# Shaping a nanobody interface against a Stage 0 sporulation protein A homolog

The target is a Stage 0 sporulation protein A homolog from Bacillota.

Target sequence: MEPIRILVVEDDQDINRLLCTILNDAGYFSQSAFSGSEAMLWAEKEGFDLVLLDLMLPGLTGEEFIAKVRQHGTMPIIVLSAKAGVEDRVKVLRLGADDFIPKPFDNQEVLARVEAQLRRVKKFSAPPEKKQRFVCGDLCLDREEFTVTAEGNPVTLTAREFEILALLMEYPKRVFTREQIYQHVWGEDYFGDDNTVNVHISNLRSKLGKVSKQEFIKTVWGIGFKMADC

Starting nanobody, numbered sequentially rather than by an antibody scheme: DVQLVESGGGLVQAGGSLRLSCAASGFIFSFSQMYWGRQAPGKGREWVSGINKDGSFTAYASSVKGRFTISRDNAKNTLYLQMNNLKPEDTALYYCAKPPPGFTPSYYWGQGTQVTVSS

Predicted complex (target, then binder):
Amino acid sequence: MEPIRILVVEDDQDINRLLCTILNDAGYFSQSAFSGSEAMLWAEKEGFDLVLLDLMLPGLTGEEFIAKVRQHGTMPIIVLSAKAGVEDRVKVLRLGADDFIPKPFDNQEVLARVEAQLRRVKKFSAPPEKKQRFVCGDLCLDREEFTVTAEGNPVTLTAREFEILALLMEYPKRVFTREQIYQHVWGEDYFGDDNTVNVHISNLRSKLGKVSKQEFIKTVWGIGFKMADC
Amino acid sequence: DVQLVESGGGLVQAGGSLRLSCAASGFIFSFSQMYWGRQAPGKGREWVSGINKDGSFTAYASSVKGRFTISRDNAKNTLYLQMNNLKPEDTALYYCAKPPPGFTPSYYWGQGTQVTVSS
Repeated sequence: MEPIRILVVEDDQDINRLLCTILNDAGYFSQSAFSGSEAMLWAEKEGFDLVLLDLMLPGLTGEEFIAKVRQHGTMPIIVLSAKAGVEDRVKVLRLGADDFIPKPFDNQEVLARVEAQLRRVKKFSAPPEKKQRFVCGDLCLDREEFTVTAEGNPVTLTAREFEILALLMEYPKRVFTREQIYQHVWGEDYFGDDNTVNVHISNLRSKLGKVSKQEFIKTVWGIGFKMADC
Repeated sequence: DVQLVESGGGLVQAGGSLRLSCAASGFIFSFSQMYWGRQAPGKGREWVSGINKDGSFTAYASSVKGRFTISRDNAKNTLYLQMNNLKPEDTALYYCAKPPPGFTPSYYWGQGTQVTVSS
């Protein structure tokens, strides 16, 4: 089991210290950054297992930070935002964030959402005999390398998009309801909203559509989602 | 080039103490969180302890908590592990480790120093 390192990006020094204290008390290592530019320097210098990110930052914006990080990997990003409406949450997820926490936040909610994201990524994963590579036509997913290619072209997915695709590809004939996808990918103690799965599926379809004309994810109307016939 | 050189291992009787050192070079030591890991014969490598950049936060695996103390001297570029009340199950090759750079998955590890605890 390796140590968990979390990057905390928040320009308010008191809020940043509070978040770092919450994380340290739970046994996680933390690194503070007070601007998007500082956060990018740390992310380039060290690997992190998760980022807590305020979008309202001086210098490099939180949106620009997300875009740069997504060029390189699937690291979970949880956004902290003062705007908590349904539209604001959807916008944050479309930016490439894996989850959203409204400000002002509850300390226990922050920790619970962090734990949920890390539980799915840092695993206590399935036994080593579990299939690690899945293929559907020209689509290839590798769990060990955390890579996806379509027609030989790499596709950069967020951690949640990757896990959704992996779930569907592991059971290509099964139809998963939105609730089942949520439970498998986010876990039962996860506090996401009802629209979370829909946004991630939409993002996933869009990203796959940029590199292939083949439809890989089929909607089964009234029920849920499955892999298209391979 | 990142270099991590562990020392201070040896043979010790159960209940004894050892202090491990790790000399670091090739990077700015005070900018890096640092870790100790170990590998017992026939087992995989496991995390033992970690320390943040200024030493204000430390964490330990449950098997060593209360017996081992991690510390650092940023002026000497040196990481330490004080191991007290040693048990035969602590017998392992002990490694210091630096987190991977950027978006790469691989930690930097030293060659290790052997700790053998006799009953």

Every structure and outcome here is computed, and none is measured.

## CDR3, CDR1 and the target's Arg5 and Gly47

Trial 1 puts P99Y/P101E into CDR3 of the starting design, our first reference. The variant's affinity for the target is estimated to be far lower than that of the reference. In the reference, binder Pro99 rests against target Arg5, while binder Pro101 only grazes the target stretch from Glu44 to Gly47. The variant cannot be placed reliably, so there are no new contacts to read. A bulky tyrosine may crowd the site, or a glutamate may be repelled by target Glu44 and Glu46. Neither mutation is kept.

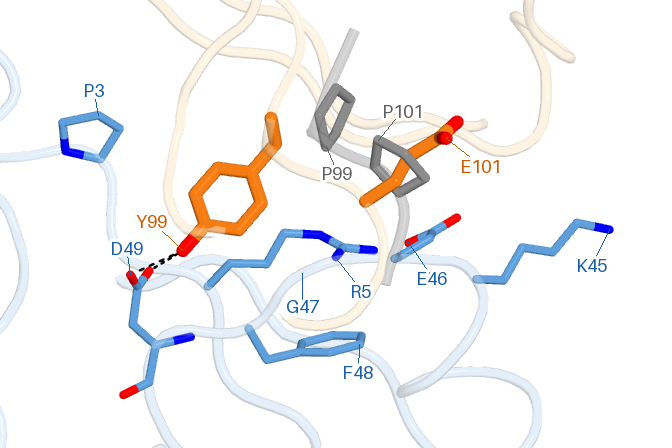
P99Y/P101E near target Arg5 and Lys45 to Asp49, with old side chains in gray, new ones in orange and target residues in blue. Each close-up shows one of several predicted models, with close polar atoms joined by dashes; the description keeps to bonds found in a majority of the models.

Trial 2 is Q33Y/P100N; relative to the reference, predicted binding is essentially unchanged. In CDR1, Gln33 lies against target Phe29 and hydrogen bonds to the backbone of target Ser30. Tyrosine trades that bond for packing on target Arg5. In CDR3, Asn100 loses the backbone hydrogen bond that Pro100 makes with target Gly47. New backbone bonds form elsewhere, to target Thr74, Phe124 and Ser125, so gains and losses may cancel. The starting design remains the reference.

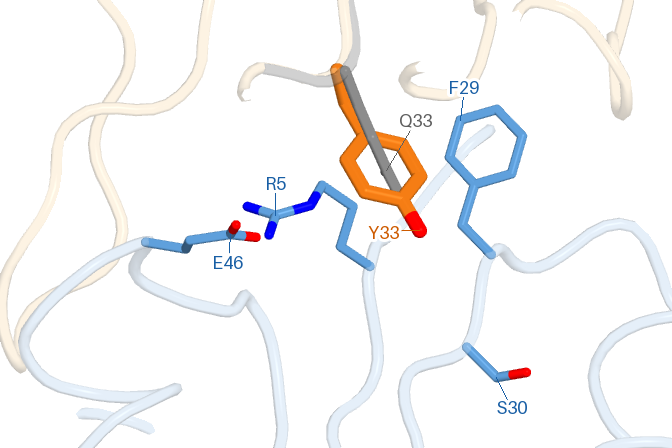
Q33Y beside target Arg5, Phe29, Ser30 and Glu46, with the old binder laid onto the new pose.

In trial 3, F31D/P99R leaves the nanobody a stronger predicted binder. Phe31 in CDR1 hardly reaches the target, whereas Asp31 sits against Trp42 and forms a salt bridge with Lys45, both on a target helix. Binder Arg99 gives up proline's contact with target Arg5, lying instead along target Gly47 and pairing with Asp49. Binder Ser32 and Lys98 also gain polar contacts with target Glu46. Each mutation places a charge beside its opposite, which plausibly explains the gain, though neither is tested alone. This variant becomes the reference.

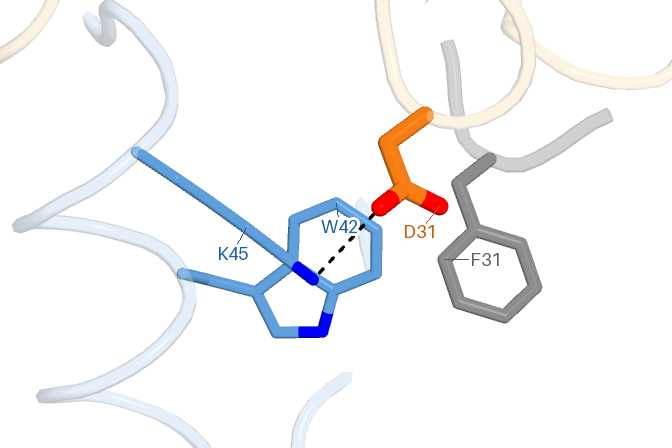
F31D with target Trp42 and Lys45.

## CDR2 at target Asn24 to Phe29, with CDR3 position 101

When you put F57H/P101T into the binder in trial 4, predicted affinity falls sharply. In the reference, Phe57 of CDR2 covers target Asn24, Gly27, Tyr28 and Phe29, and binder Pro101 leans on target Lys45. No dependable bound structure emerges for the variant. Histidine is smaller and more polar than phenylalanine, and threonine lacks the ring by which proline restrains a loop, so either change could be costly. The reference stays.

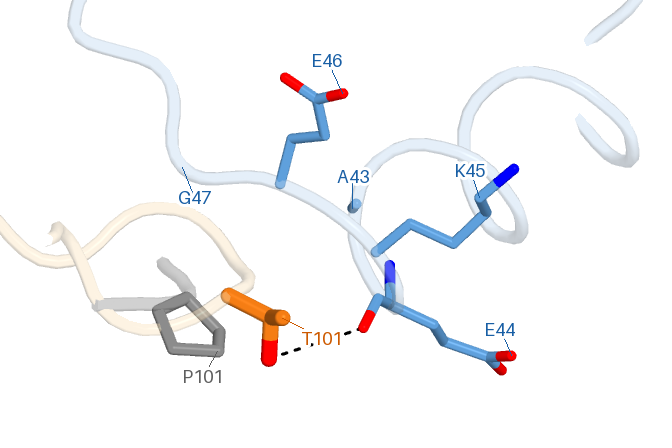
P101T alongside target Ala43 to Gly47.

In trial 5, the F57Q/A59F variant's modelled engagement with the target fades greatly, and it too is set aside. Binder Phe57 and Ala59 both touch target Phe29 in the reference. The mutations remove an aromatic ring from one position and add one at the other, and the resulting pose is uncertain. A ring is evidently not easy to relocate: glutamine may cover the patch poorly, and phenylalanine may not fit where a methyl group does.

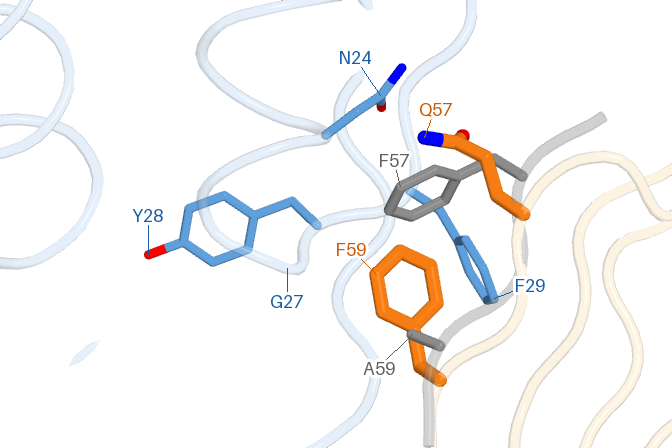
F57Q/A59F at target Asn24, Gly27, Tyr28 and Phe29.

## Around target Arg5, Glu46 and Gly47

Trial 6 makes the single mutation Q33D, and affinity is estimated to be higher than that of the reference. Binder Gln33 at this stage lies against target Arg5 and Phe29. Aspartate keeps the contact with Arg5 and adds a salt bridge to it, along with a backbone hydrogen bond to target Glu46. Nearby, binder Tyr35 gains packing on target Arg5 and Phe29. There are costs, since Asp33 comes close to the like charge of Glu46, and binder Lys98 loses its salt bridge to that residue. Pairing with the arginine seems to outweigh them. Q33D is carried forward.

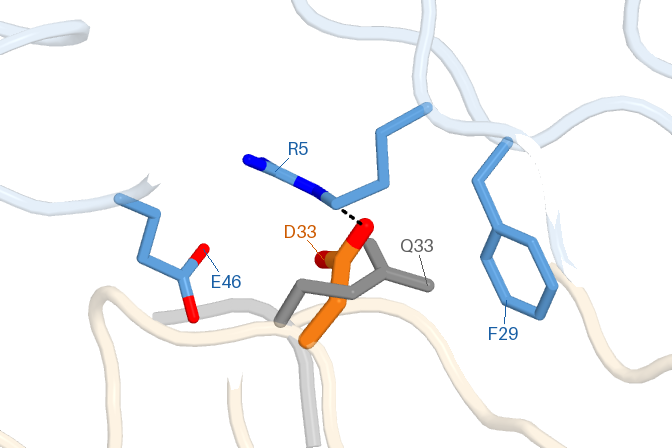
Q33D among target Arg5, Phe29 and Glu46.

Trial 7 is R99P/P100A; relative to the reference, computed binding improves. Binder position 99 returns to proline, exchanging its salt bridge with target Asp49 for packing on target Arg5 and Glu46. Binder Ala100 only brushes the surface and lacks the backbone bond from Pro100 to target Gly47. The pose shifts, however, and binder Gly102 now bonds to Gly47, while binder Phe103 and Pro105 gain contacts with target Glu44 and Phe48, respectively.

A better seating of the whole loop may be worth more than one salt bridge, though the credit cannot be split between the mutations. The result also hints that Arg99 is not the essential part of trial 3. The new reference carries F31D/Q33D/P100A relative to the start.

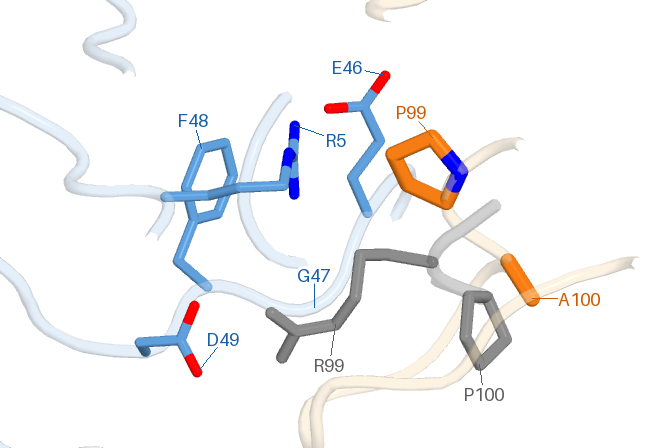
R99P/P100A next to target Arg5 and Glu46 to Asp49.

In trial 8, D33I/G102N leaves the nanobody a weaker predicted binder, and the reference stands. Binder Ile33 touches target Arg5 and Phe29 but cannot replace the aspartate's salt bridge. Binder Asn102 retains the backbone bond to target Gly47. The lost charge pair is the visible difference, although giving a loop glycine a side chain may also strain the backbone.

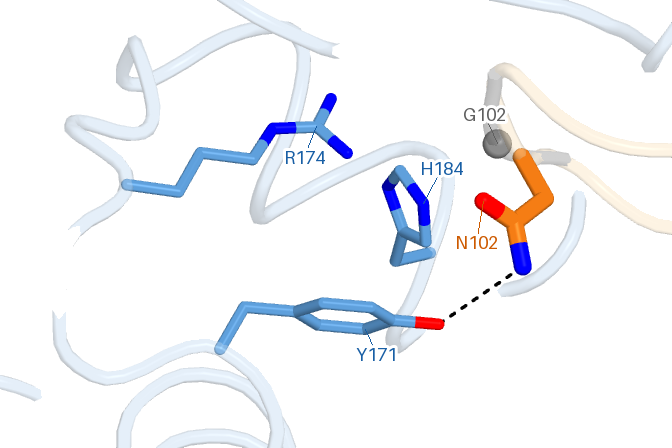
G102N with target Tyr171, Arg174 and His184, the old binder laid onto the new pose.

## Aromatic side chains of the three CDRs

When you put F57V into the binder in trial 9, computed affinity drops steeply. Valine still reaches target Asn24 and Phe29 but loses Gly27 and Tyr28. Because this mutation comes alone, it shows that hydrophobic character is not enough at binder position 57. The patch appears to need a broad, flat ring, which a short branched side chain cannot imitate. The binder keeps Phe57.

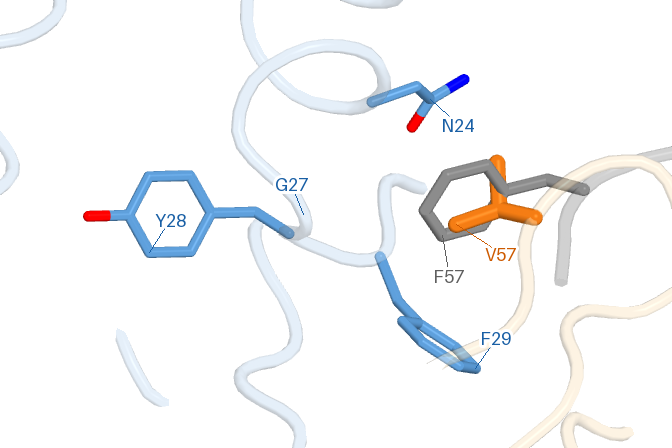
F57V facing target Asn24, Gly27, Tyr28 and Phe29.

In trial 10, the Y35R variant's engagement with the target is expected to weaken. Binder Tyr35 lies against target Pro3, Arg5 and Phe29 and hydrogen bonds to Arg5. Arginine touches the same residues, but loses the hydrogen bond and brings a positive charge next to the target's own. Repulsion is the likely cause, so similar packing can conceal poorer chemistry. Tyrosine is retained.

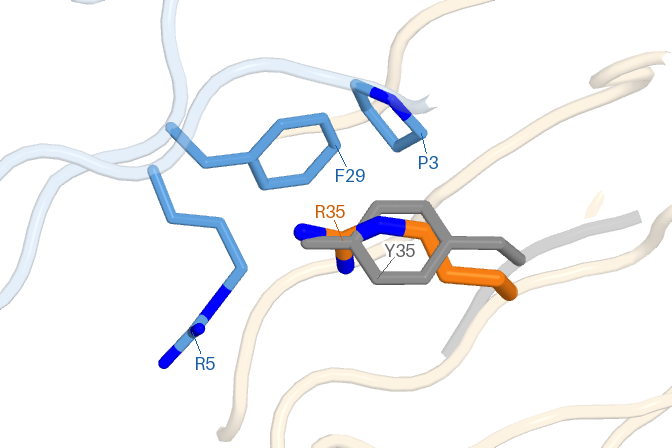
Y35R against target Pro3, Arg5 and Phe29.

Trial 11 combines Y35F/F103N, and the variant's affinity is estimated to be far below that of the reference, which is kept. Binder Phe103 normally nestles among target Met40, Ala43, Glu44, His72 and Met75, a largely helical site with plenty of nonpolar surface. Small, polar asparagine would probably fill it poorly, while Y35F removes the hydroxyl available for bonding to target Arg5. The variant has no trustworthy pose, and this trial alone cannot separate the two effects.

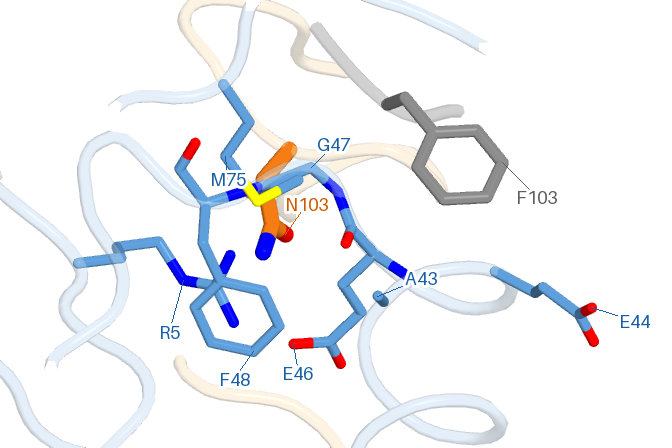
F103N near target Ala43, Glu44, Phe48 and Met75, with the variant laid onto the earlier design's pose.

Trial 12 is F57R; relative to the reference, predicted binding deteriorates severely. Binder Arg57 holds on to target Asn24 only, losing Gly27, Tyr28 and Phe29. Arginine has length to spare, but a flexible, charged side chain seems no better able than valine to cover this surface. The mutation is dropped.

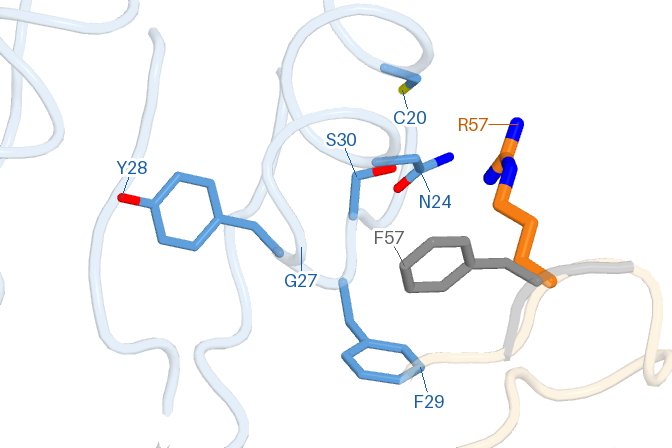
F57R with target Cys20, Asn24 and Gly27 to Ser30.

## CDR3 and the residues facing the target's strands

In trial 13, P105S/Y107F leaves the nanobody about as good a binder in the prediction. Binder Pro105 lies along target Gly47, Phe48 and Asp49, and serine replaces that packing with a hydrogen bond to Asp49. Binder Tyr107 contacts target Phe124, whereas Phe107 contacts target Arg5. Each position swaps one interaction for another, which may explain the tie. The reference is unchanged.

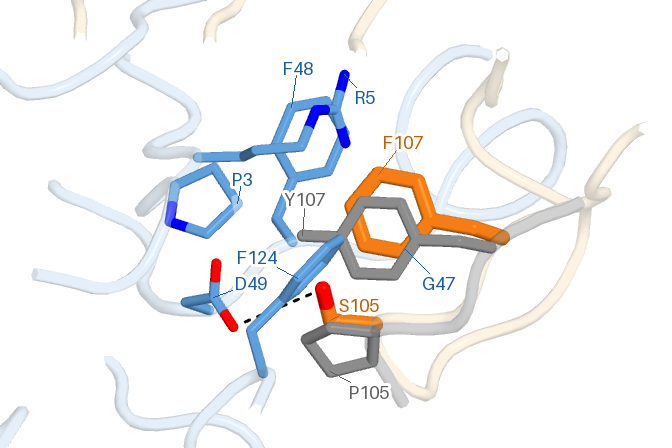
P105S/Y107F with target Arg5, Gly47 to Asp49 and Phe124.

When you put D33Y/G102F into the binder in trial 14, modelled affinity falls a long way. The reference uses Asp33 for its salt bridge to target Arg5 and Gly102 for its backbone bond to target Gly47. The variant's placement is too uncertain to interpret. Tyrosine at binder position 33 is tolerated in the different background of trial 2, so suspicion falls on a large ring where glycine approaches the target closely, perhaps compounded by the lost salt bridge. Neither mutation is kept.

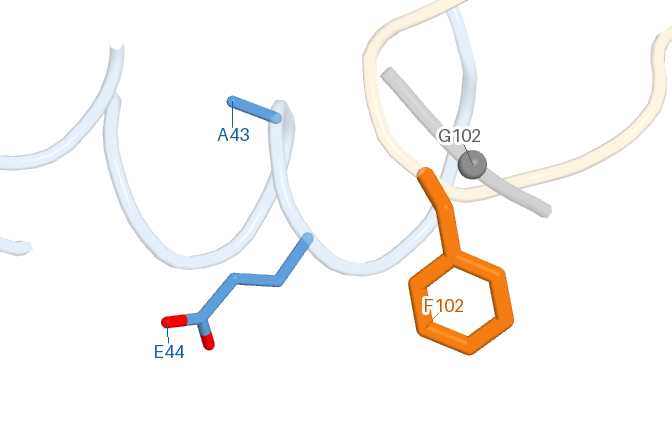
G102F beside target Ala43 and Glu44.

In trial 15, the D33Q/K53N variant's engagement with the target is predicted to remain steady. Binder Gln33 loses the salt bridge but hydrogen bonds to target Arg5 and the Ser30 backbone, and touches target Phe29. In CDR2, Asn53 preserves the lysine's hydrogen bond to target Gln31, loses its packing on target Trp42, and removes a positive charge near Arg5. That relief and the glutamine's bonds may offset the losses, so the binder's Asp33 seems helpful without being indispensable. The reference stays.

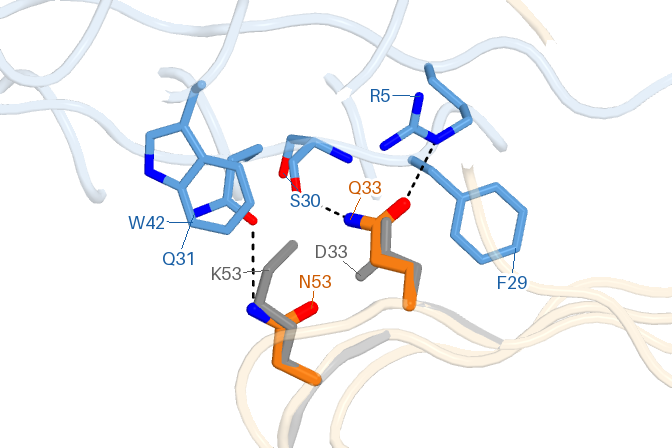
D33Q/K53N with target Arg5, Phe29 to Gln31 and Trp42, the old binder laid onto the new pose.

Trial 16 tests Y35F/T104N, whose affinity is estimated to be close to that of the reference. Binder Phe35 keeps the packing on target Pro3, Arg5 and Phe29 without the tyrosine's hydrogen bond. Binder Thr104 scarcely meets target Gly47, while Asn104 hydrogen bonds to target Thr74. Unless this new bond masks a substantial loss, the ring at position 35 matters more than its hydroxyl, which points to F103N as the main liability in trial 11. The variant is not adopted.

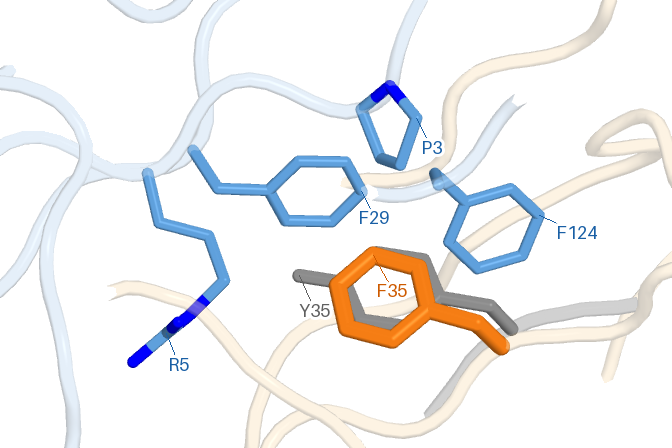
Y35F with target Pro3, Arg5, Phe29 and Phe124.

## The whole interface

The best design overall is the reference set in trial 7. It differs from the start by F31D/Q33D/P100A and is predicted to bind far better, with a confidently modelled interface.

Final sequence: DVQLVESGGGLVQAGGSLRLSCAASGFIFSDSDMYWGRQAPGKGREWVSGINKDGSFTAYASSVKGRFTISRDNAKNTLYLQMNNLKPEDTALYYCAKPAPGFTPSYYWGQGTQVTVSS

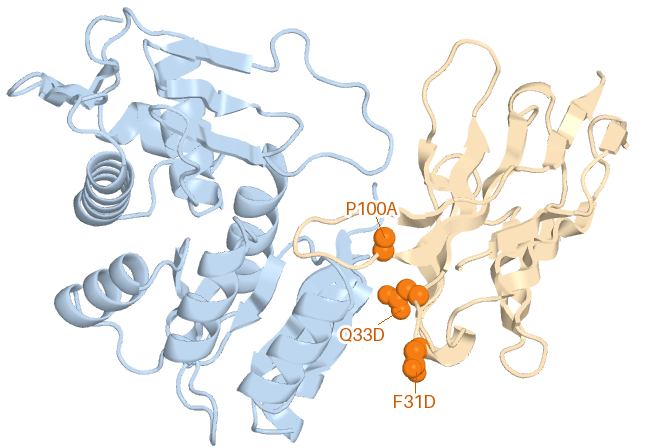
The final complex, with the target in pale blue, the binder in pale orange and side chains that differ from the start as orange spheres.

The predictions favor a binder built on aromatic contacts. The clearest is Phe57, spread across target Asn24, Gly27, Tyr28 and Phe29, since every variant that replaces it fares far worse. Binder position 35 suits an uncharged ring against target Pro3, Arg5 and Phe29. On less direct evidence, binder position 103 needs a large hydrophobic side chain among target Met40, Ala43, His72 and Met75.

Around these, the predictions favor short acidic side chains opposite positive charges: binder Asp33 at target Arg5, and probably binder Asp31 at target Lys45. CDR3 does best with Pro99 and Ala100 together, and with Gly102 bonding to the backbone of target Gly47. Binder positions 104, 105 and 107 tolerate the modest changes tried.

They disfavor a small or charged residue at binder position 57 and a positive charge at position 35. Bulk at binder positions 59 and 102 and replacement of Pro101 also deserve caution, although those changes appear only alongside other mutations.